Designing an antibody Fv against an XRE family transcriptional regulator

The most distinctive residue of this site was a loop aspartate that three side chains of the starting Fv reached at once. It belonged to the target, a DNA-binding XRE family transcriptional regulator from Flavobacteriaceae. All structures and binding outcomes here are computational predictions, plausible guesses that were not measured.

Target: MEILRLKDILKSKGITGKDLAEKVDVTPASISNIVQGNSFPKPELLLKISDVLDVDVRELFFPTKDFTPLNGFIEINNEVHRVKSLDDLKRIINIISPTK

Starting Fv: VH: QVQLQQSGPELVRPGASVKMSCKASGYSYRRFKAHWVKQRPGQALEWIGMIRRLLNDITLNQKFRGKATLNVDKSSNTAYMQLSSLTSEDSAVYYCARLNIDRHYWGQGTTLTVSS VL: DIQMTQSPASLSASVGETVTITCRASENIGSNVTWYQQKQGKSPQLLVYNAKNLGEGVPSRFSGSGSGTQFSLKINSLQPEDFGGYFCQHDKGNTYTFGGGTKLEVK

Computed backbone of the complex, before any changes:
Amino acid sequence: MEILRLKDILKSKGITGKDLAEKVDVTPASISNIVQGNSFPKPELLLKISDVLDVDVRELFFPTKDFTPLNGFIEINNEVHRVKSLDDLKRIINIISPTK
Amino acid sequence: QVQLQQSGPELVRPGASVKMSCKASGYSYRRFKAHWVKQRPGQALEWIGMIRRLLNDITLNQKFRGKATLNVDKSSNTAYMQLSSLTSEDSAVYYCARLNIDRHYWGQGTTLTVSS
Amino acid sequence: DIQMTQSPASLSASVGETVTITCRASENIGSNVTWYQQKQGKSPQLLVYNAKNLGEGVPSRFSGSGSGTQFSLKINSLQPEDFGGYFCQHDKGNTYTFGGGTKLEVK
Repeated sequence: MEILRLKDILKSKGITGKDLAEKVDVTPASISNIVQGNSFPKPELLLKISDVLDVDVRELFFPTKDFTPLNGFIEINNEVHRVKSLDDLKRIINIISPTK
Repeated sequence: QVQLQQSGPELVRPGASVKMSCKASGYSYRRFKAHWVKQRPGQALEWIGMIRRLLNDITLNQKFRGKATLNVDKSSNTAYMQLSSLTSEDSAVYYCARLNIDRHYWGQGTTLTVSS
Repeated sequence: DIQMTQSPASLSASVGETVTITCRASENIGSNVTWYQQKQGKSPQLLVYNAKNLGEGVPSRFSGSGSGTQFSLKINSLQPEDFGGYFCQHDKGNTYTFGGGTKLEVK
């Protein structure tokens, strides 16, 4: 049904679907149908929406894979710290800058 | 972070042409977009046009058709504007800019003086 | 072509006063108005986008309003750094036209 996260992006930018329609030169009904998942934009319109909203085309889509949580390593003073969560990051920040 | 660095000032004679550059850093060439804006001393901003790589399109203000030519070189991430058949009316500061909905980036401006 | 008529062209005010600058579009442009500040010798800077949304880092004493054909920029309690140039601009239909500008000067 909904493939694009356009509703969320418009909300975060403080822009209505009507405003977007005027910027990309289509009807408000066209944008409404796209937002609701009743239609999908042609490639050119998709790229115009991406450009106008200043978001990468990938960011227009809901993810279809599970995100791997944070997974990586940070080296501090020649010690490697594994990072697998936000709590791991907070712990490492406290090592570097105690009190925060 | 996005930065736009424009070429230096130009002093040219009437009837000549001039080519200005705007080099972008801080984003990929595929998303390169540049607006060009003219401002005569003490006067309003005038939009000249826009070139964008993502859609491979150029939009010019009707007033500047035949006067301004916009190009972009993807290998150097640099936009160019050429102004032809220069007159004293073309003496101005010319800005390049990236004008997104909620974030704008402006170059420092290029001063053009057309003098005999 | 969509014309943007800005007024006043010049405005004198004192620190602490509240001022309003207006812009009129020749046709309905919804909320597709951007407001800029330009200090002398400097590039323009974003103040308000989409008629009423403050740009990042813009003080809350600035506010934009309007839709359709009439738009306003209001500056509450002017500060010394607020004197300079102000411009409106439309971005409807992937074209961009600036208003004539307003020079805000200290009285």

H: and L: mark the antibody's heavy and light chains, each numbered sequentially, and unprefixed residues are the target's. That aspartate was D54, met by H:R31, H:R98 and H:N100. Nearby, H:K33 and H:R52 paired with D51, while the light chain faced K13 through K23. Each design was built on and compared with the reference, meaning the best so far.

The first design was L:G93→N, in CDR-L3, where the glycine made a backbone-to-backbone hydrogen bond with E22. The model suggested that binding would stay about the same, and the reference stood. Asparagine kept the bond, which needs no particular side chain.

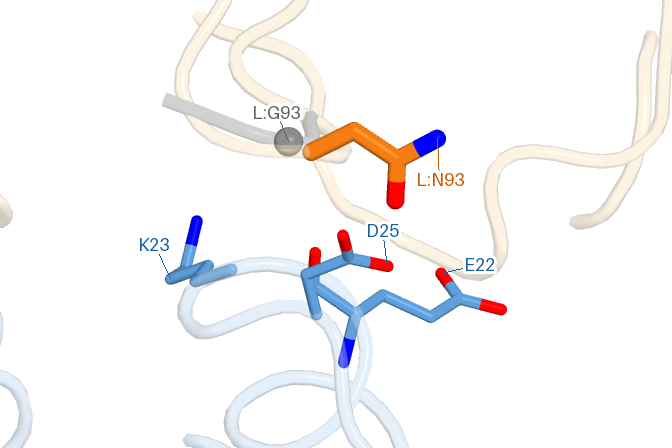
L:G93→N near E22 and K23, with the old side chain gray, the new one orange and target residues blue. Dashes in these pictures mark polar contacts in a single prediction; some don't hold up in repeat predictions, and the text doesn't count them.

L:N50→D replaced a CDR-L2 asparagine that lay against I15 and hydrogen-bonded to D19. Predicted affinity was lower. Both contacts vanished, and the new carboxylate sat close to D19, so a hydrogen-bond donor had probably been traded for repulsion.

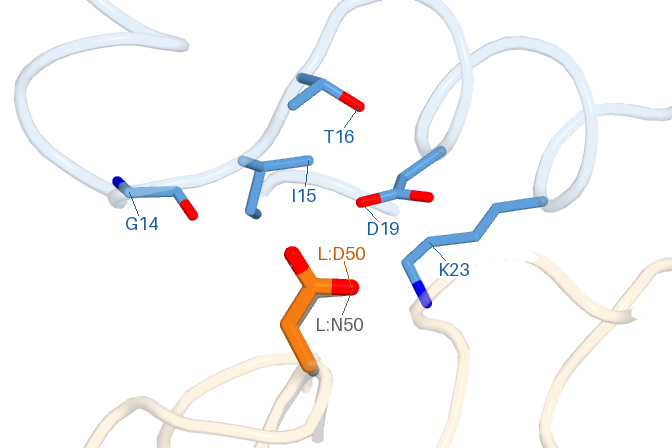
L:N50→D near I15 and D19.

Next came H:K33→S + H:I101→T + H:D102→F + L:Y49→F. H:K33 had paired with D51 and H:D102 with K13, H:I101 had touched I15, K23, V52 and L53, and L:Y49 had bonded to the K13 backbone. The computed outcome was a large loss. The model could not place this Fv reliably. Removing two salt bridges, a hydroxyl and some hydrophobic surface together may have been too much.

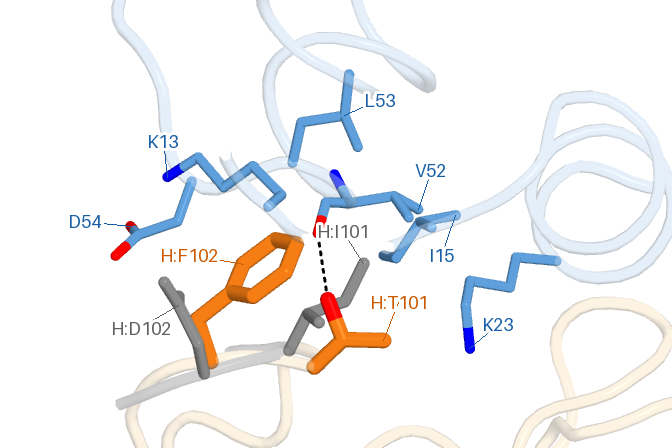
H:I101→T and H:D102→F near K13, I15, V52 and L53.

L:N32→H changed a CDR-L1 residue that hydrogen-bonded to E22 and K23 and rested on the latter. The prediction was improved binding, and this became the reference. Histidine kept the E22 bond and lay across D19, E22 and K23, so a broader but still polar side chain seemed to suit this charged helix. Elsewhere H:Y27 gained a bond to D54, and the L:D91 salt bridge to K23 gave way to a backbone hydrogen bond.

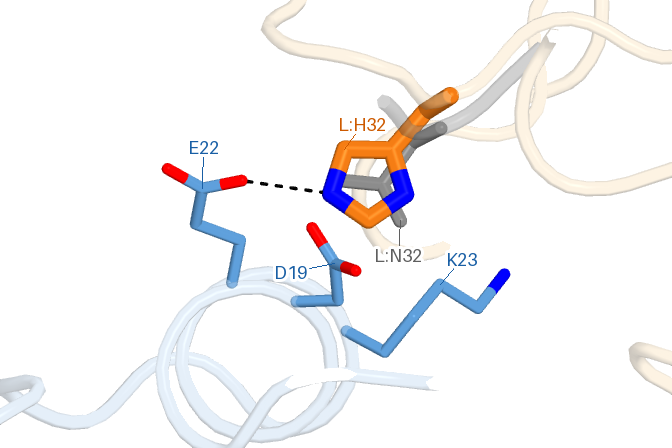
L:N32→H against D19, E22 and K23.

In H:N100→T + H:I101→V + L:G30→S + L:H32→F, the old residues had respectively bonded to D54, touched I15 and V52, made no stable contact, and bonded to E22. Modelled affinity decreased. Threonine and phenylalanine kept the packing but lost the hydrogen bonds, valine touched I15, L53 and the V52 backbone, and serine only grazed D19. The lost polar contacts were plausible causes, though none was isolated.

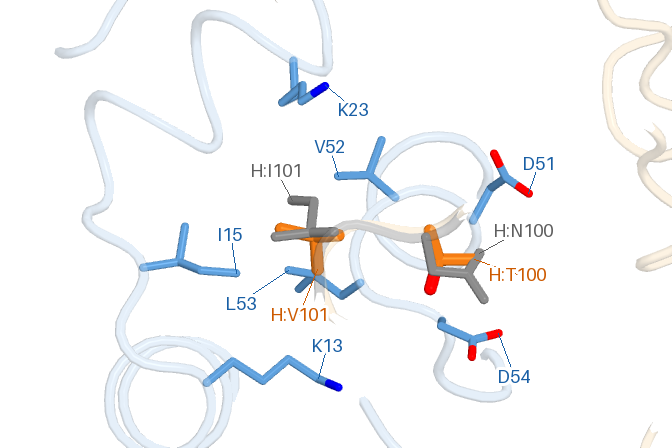
H:N100→T and H:I101→V near I15, V52, L53 and D54.

H:R31→G removed a CDR-H1 salt bridge to D54. Interaction with the target was expected to be essentially unaffected, and the reference stayed. Glycine made no lasting contact, but D54 had other partners, which perhaps made this one dispensable.

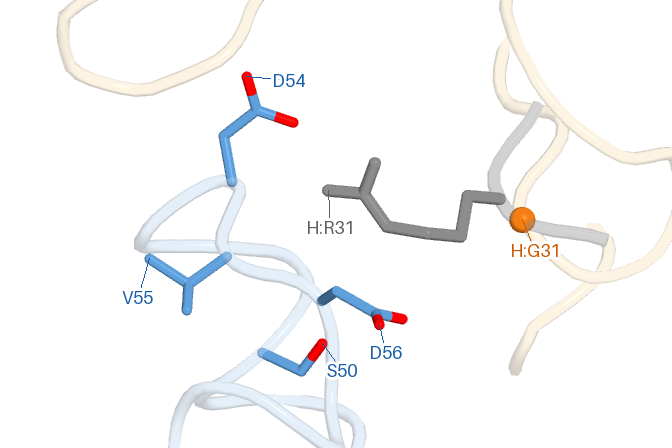
H:R31→G near S50 and D54.

H:Y27→P + H:L55→F + L:S31→H replaced a tyrosine bonded to D54, a leucine lying on L47 and K48, and a serine that brushed D19. Binding would probably be severely compromised. Histidine bonded to D19 and phenylalanine extended to E44, but proline lost D54 and the salt bridge from H:R52 to D51 disappeared. Disturbing the contacts to both aspartates may have outweighed any gain.

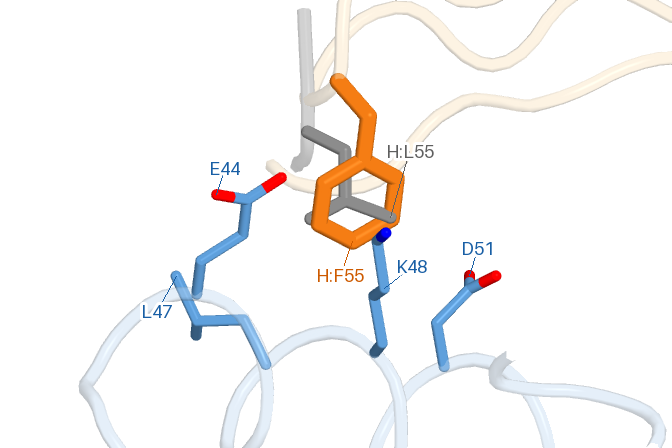
H:L55→F near E44, L47 and K48.

Of the residues changed in H:F32→L + H:I101→V + L:H32→F + L:T95→P, only H:I101, on I15 and V52, and L:H32, on D19, E22 and K23, held steady contacts. Affinity came out lower in the model. The packing survived, but phenylalanine again could not bond to E22. Both designs sharing this valine and phenylalanine had fallen short, casting suspicion on the pair without separating them.

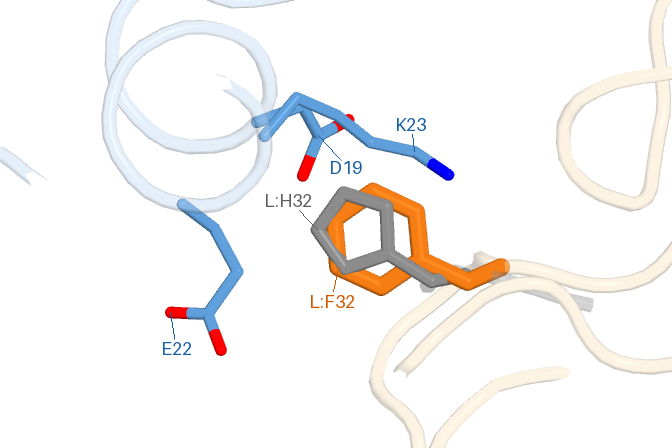
L:H32→F against D19, E22 and K23.

H:Y27→K + H:L55→W + L:Y49→W altered contacts to D54, to L47 and K48, and to the K13 backbone, respectively. The predicted result was a large loss. No trustworthy pose emerged, so crowding by the two tryptophans remained only a guess.

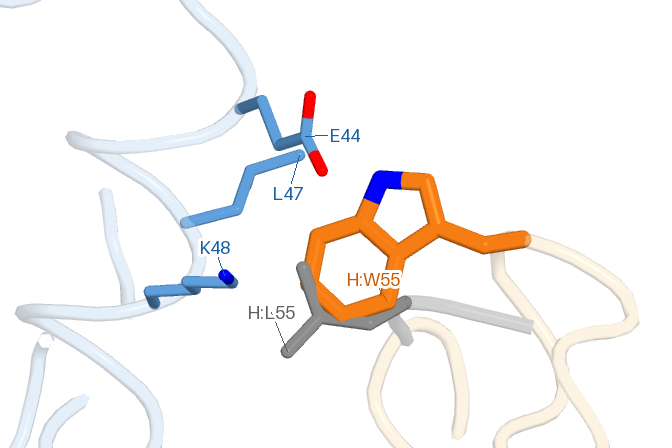
H:L55→W near E44, L47 and K48.

H:Y27→K + H:N100→R + L:N50→Q replaced two hydrogen-bond partners of D54 and one of D19. The model called binding greatly weakened. Arginine bridged D51 and D54, but H:R98 lost its bridge to D54, lysine found no stable partner, and glutamine hardly reached D19. The extra positive charge may merely have displaced an existing partner.

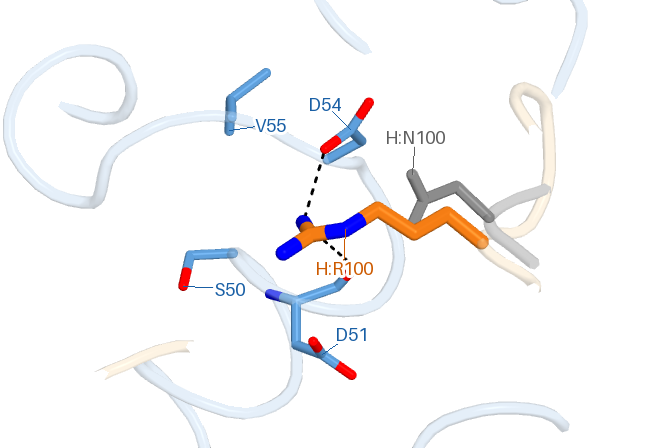
H:N100→R near D51 and D54.

H:R31→Q + H:L54→I + H:R98→K changed both arginines paired with D54 and a leucine on L47. Computed affinity fell sharply. Glutamine bonded to S50, isoleucine stayed on L47, and lysine turned to D51. Since H:R31 alone had been expendable, losing H:R98, or both bridges together, was a likelier cause.

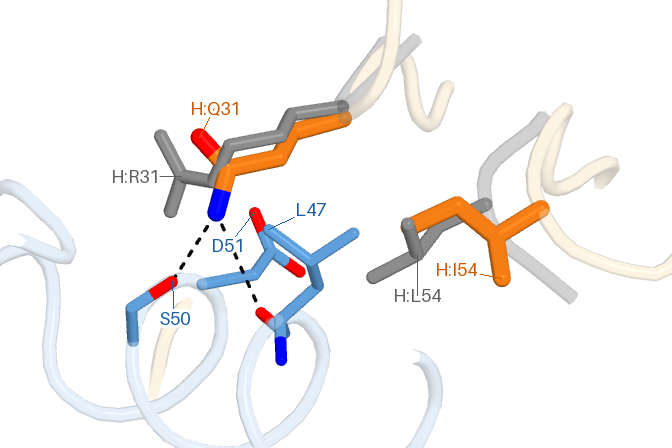
H:R31→Q and H:L54→I near L47, S50 and D51, with the old binder laid onto the new pose.

L:Y49→V changed only the framework tyrosine bonded to the K13 backbone. Interaction was predicted to be strongly disfavored. Valine made no persistent contact, presumably lacking both reach and a hydroxyl. The earlier designs with phenylalanine or tryptophan here were consistent with a need for tyrosine, although they carried other substitutions.

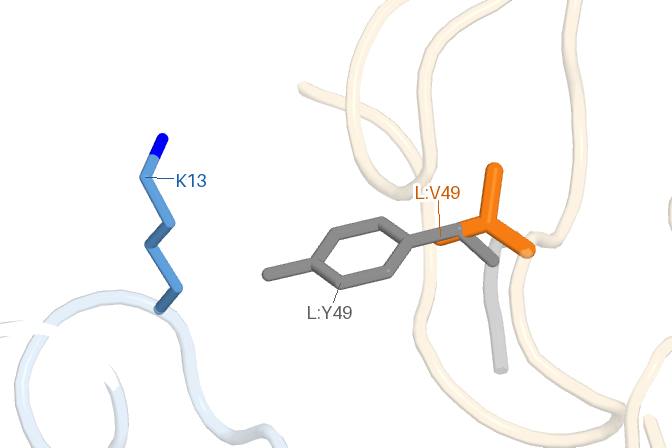
L:Y49→V near K13.

In H:N100→A + H:R103→K + L:S31→H, the asparagine had bonded to D54, the arginine had no regular partner, and the serine had skimmed D19. Binding would probably be improved, so all three substitutions entered the reference. Histidine packed and hydrogen-bonded on D19, alanine still touched D54, and lysine stayed free. The D19 contact was an appealing explanation, but it had also appeared in a much poorer design. The hydrogen bonds from H:N100 and H:Y27 to D54, both now gone, were apparently not essential.

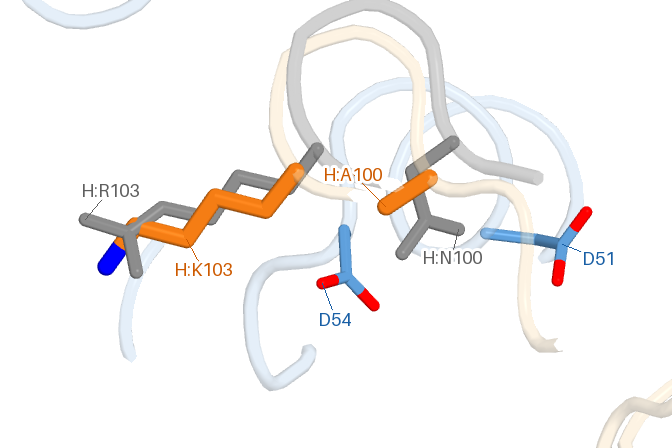
H:N100→A and H:R103→K near D51 and D54.

H:K33→H + H:L55→D + L:N53→K replaced a salt bridge to D51, packing on L47 and K48, and a bond to the G14 backbone. Predicted affinity was far lower. Histidine hydrogen-bonded to D51, aspartate paired with K48 but left L47, and lysine touched G14 without bonding. One new ion pair apparently could not repay these losses.

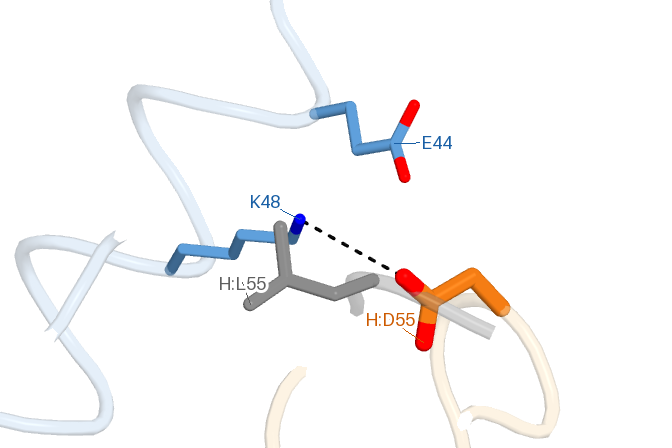
H:L55→D near E44 and K48, with the old binder laid onto the new pose.

H:L55→F was then tried alone, at the CDR-H2 leucine on L47 and K48. The modelled outcome was a loss. The ring kept both contacts and added E44, while H:K33 lost a bond to the D51 backbone. The contacts did not clearly explain the result, though the extra bulk may have fitted poorly.

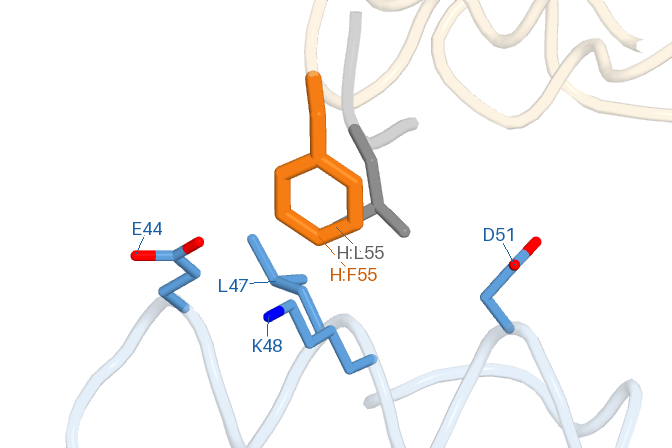
H:L55→F near E44, L47, K48 and D51.

L:Y96→G removed a CDR-L3 tyrosine that only grazed K23. The model judged binding weakened. Glycine had no stable target contact. So faint a contact hardly explained the drop, and the ring may instead have supported neighboring loops.

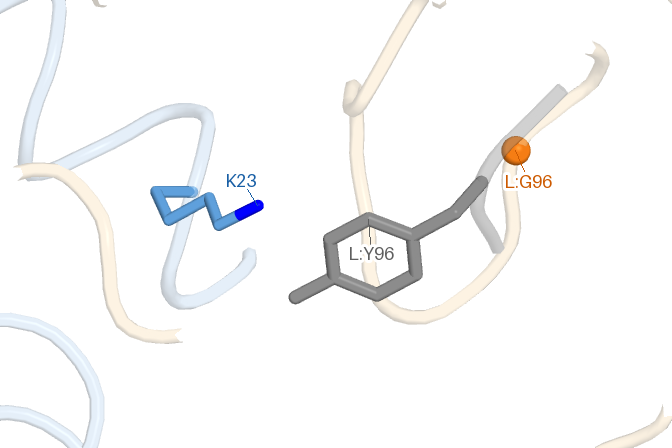
L:Y96→G near K23.

H:Y29→S + H:F32→L + H:I101→L + L:D91→T changed two aromatics without steady target contacts, an isoleucine now touching only I15, and a residue with a backbone hydrogen bond to K23. Predicted affinity increased, making this the reference. Leucine at H:101 spanned K13, I15 and L53, threonine kept the K23 bond, and the CDR-H1 pair still had no lasting contacts. Fuller hydrophobic packing was a plausible reason, though untested on its own.

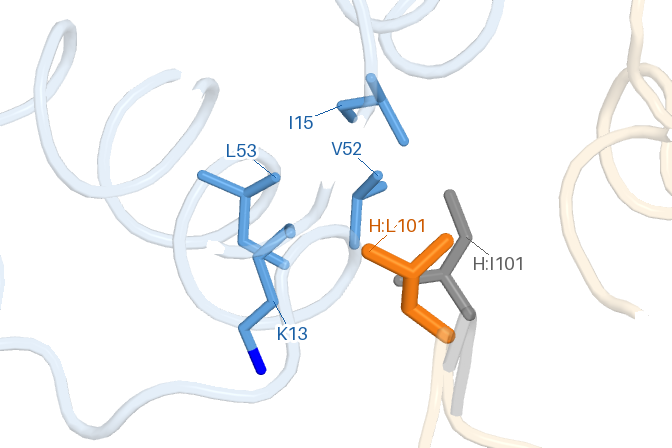
H:I101→L near K13, I15, V52 and L53.

That design was the best overall, with a confidently modelled interface and predicted binding far better than at the start. It carried H:Y29→S + H:F32→L + H:N100→A + H:I101→L + H:R103→K + L:S31→H + L:N32→H + L:D91→T.

Final Fv: VH: QVQLQQSGPELVRPGASVKMSCKASGYSSRRLKAHWVKQRPGQALEWIGMIRRLLNDITLNQKFRGKATLNVDKSSNTAYMQLSSLTSEDSAVYYCARLALDKHYWGQGTTLTVSS VL: DIQMTQSPASLSASVGETVTITCRASENIGHHVTWYQQKQGKSPQLLVYNAKNLGEGVPSRFSGSGSGTQFSLKINSLQPEDFGGYFCQHTKGNTYTFGGGTKLEVK

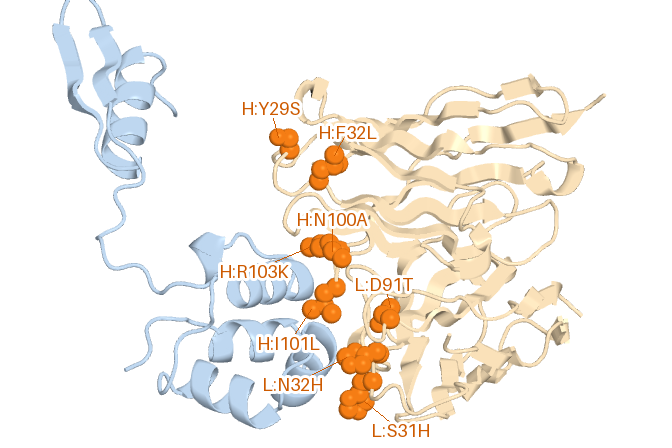
The whole final complex, with the target pale blue, the binder pale orange and side chains that differ from the start as orange spheres.

For this target, the predictions favored positive side chains facing D51 and D54, namely H:K33, H:R52 and H:R98, with H:R31 optional and alanine sufficient at H:100. They favored leucine at H:55 against L47 and K48, and probably at H:101 against K13, I15 and L53. Along the helix bearing D19, E22 and K23, they preferred polar, hydrogen-bonding side chains: histidine at L:32, asparagine at L:50 and, less certainly, histidine at L:31. They also favored keeping the tyrosines L:Y49, at the K13 backbone, and L:Y96, beside K23. The clearest things to avoid in the model were a negative charge next to D19, an aromatic ring at H:55, and a small residue in place of either tyrosine.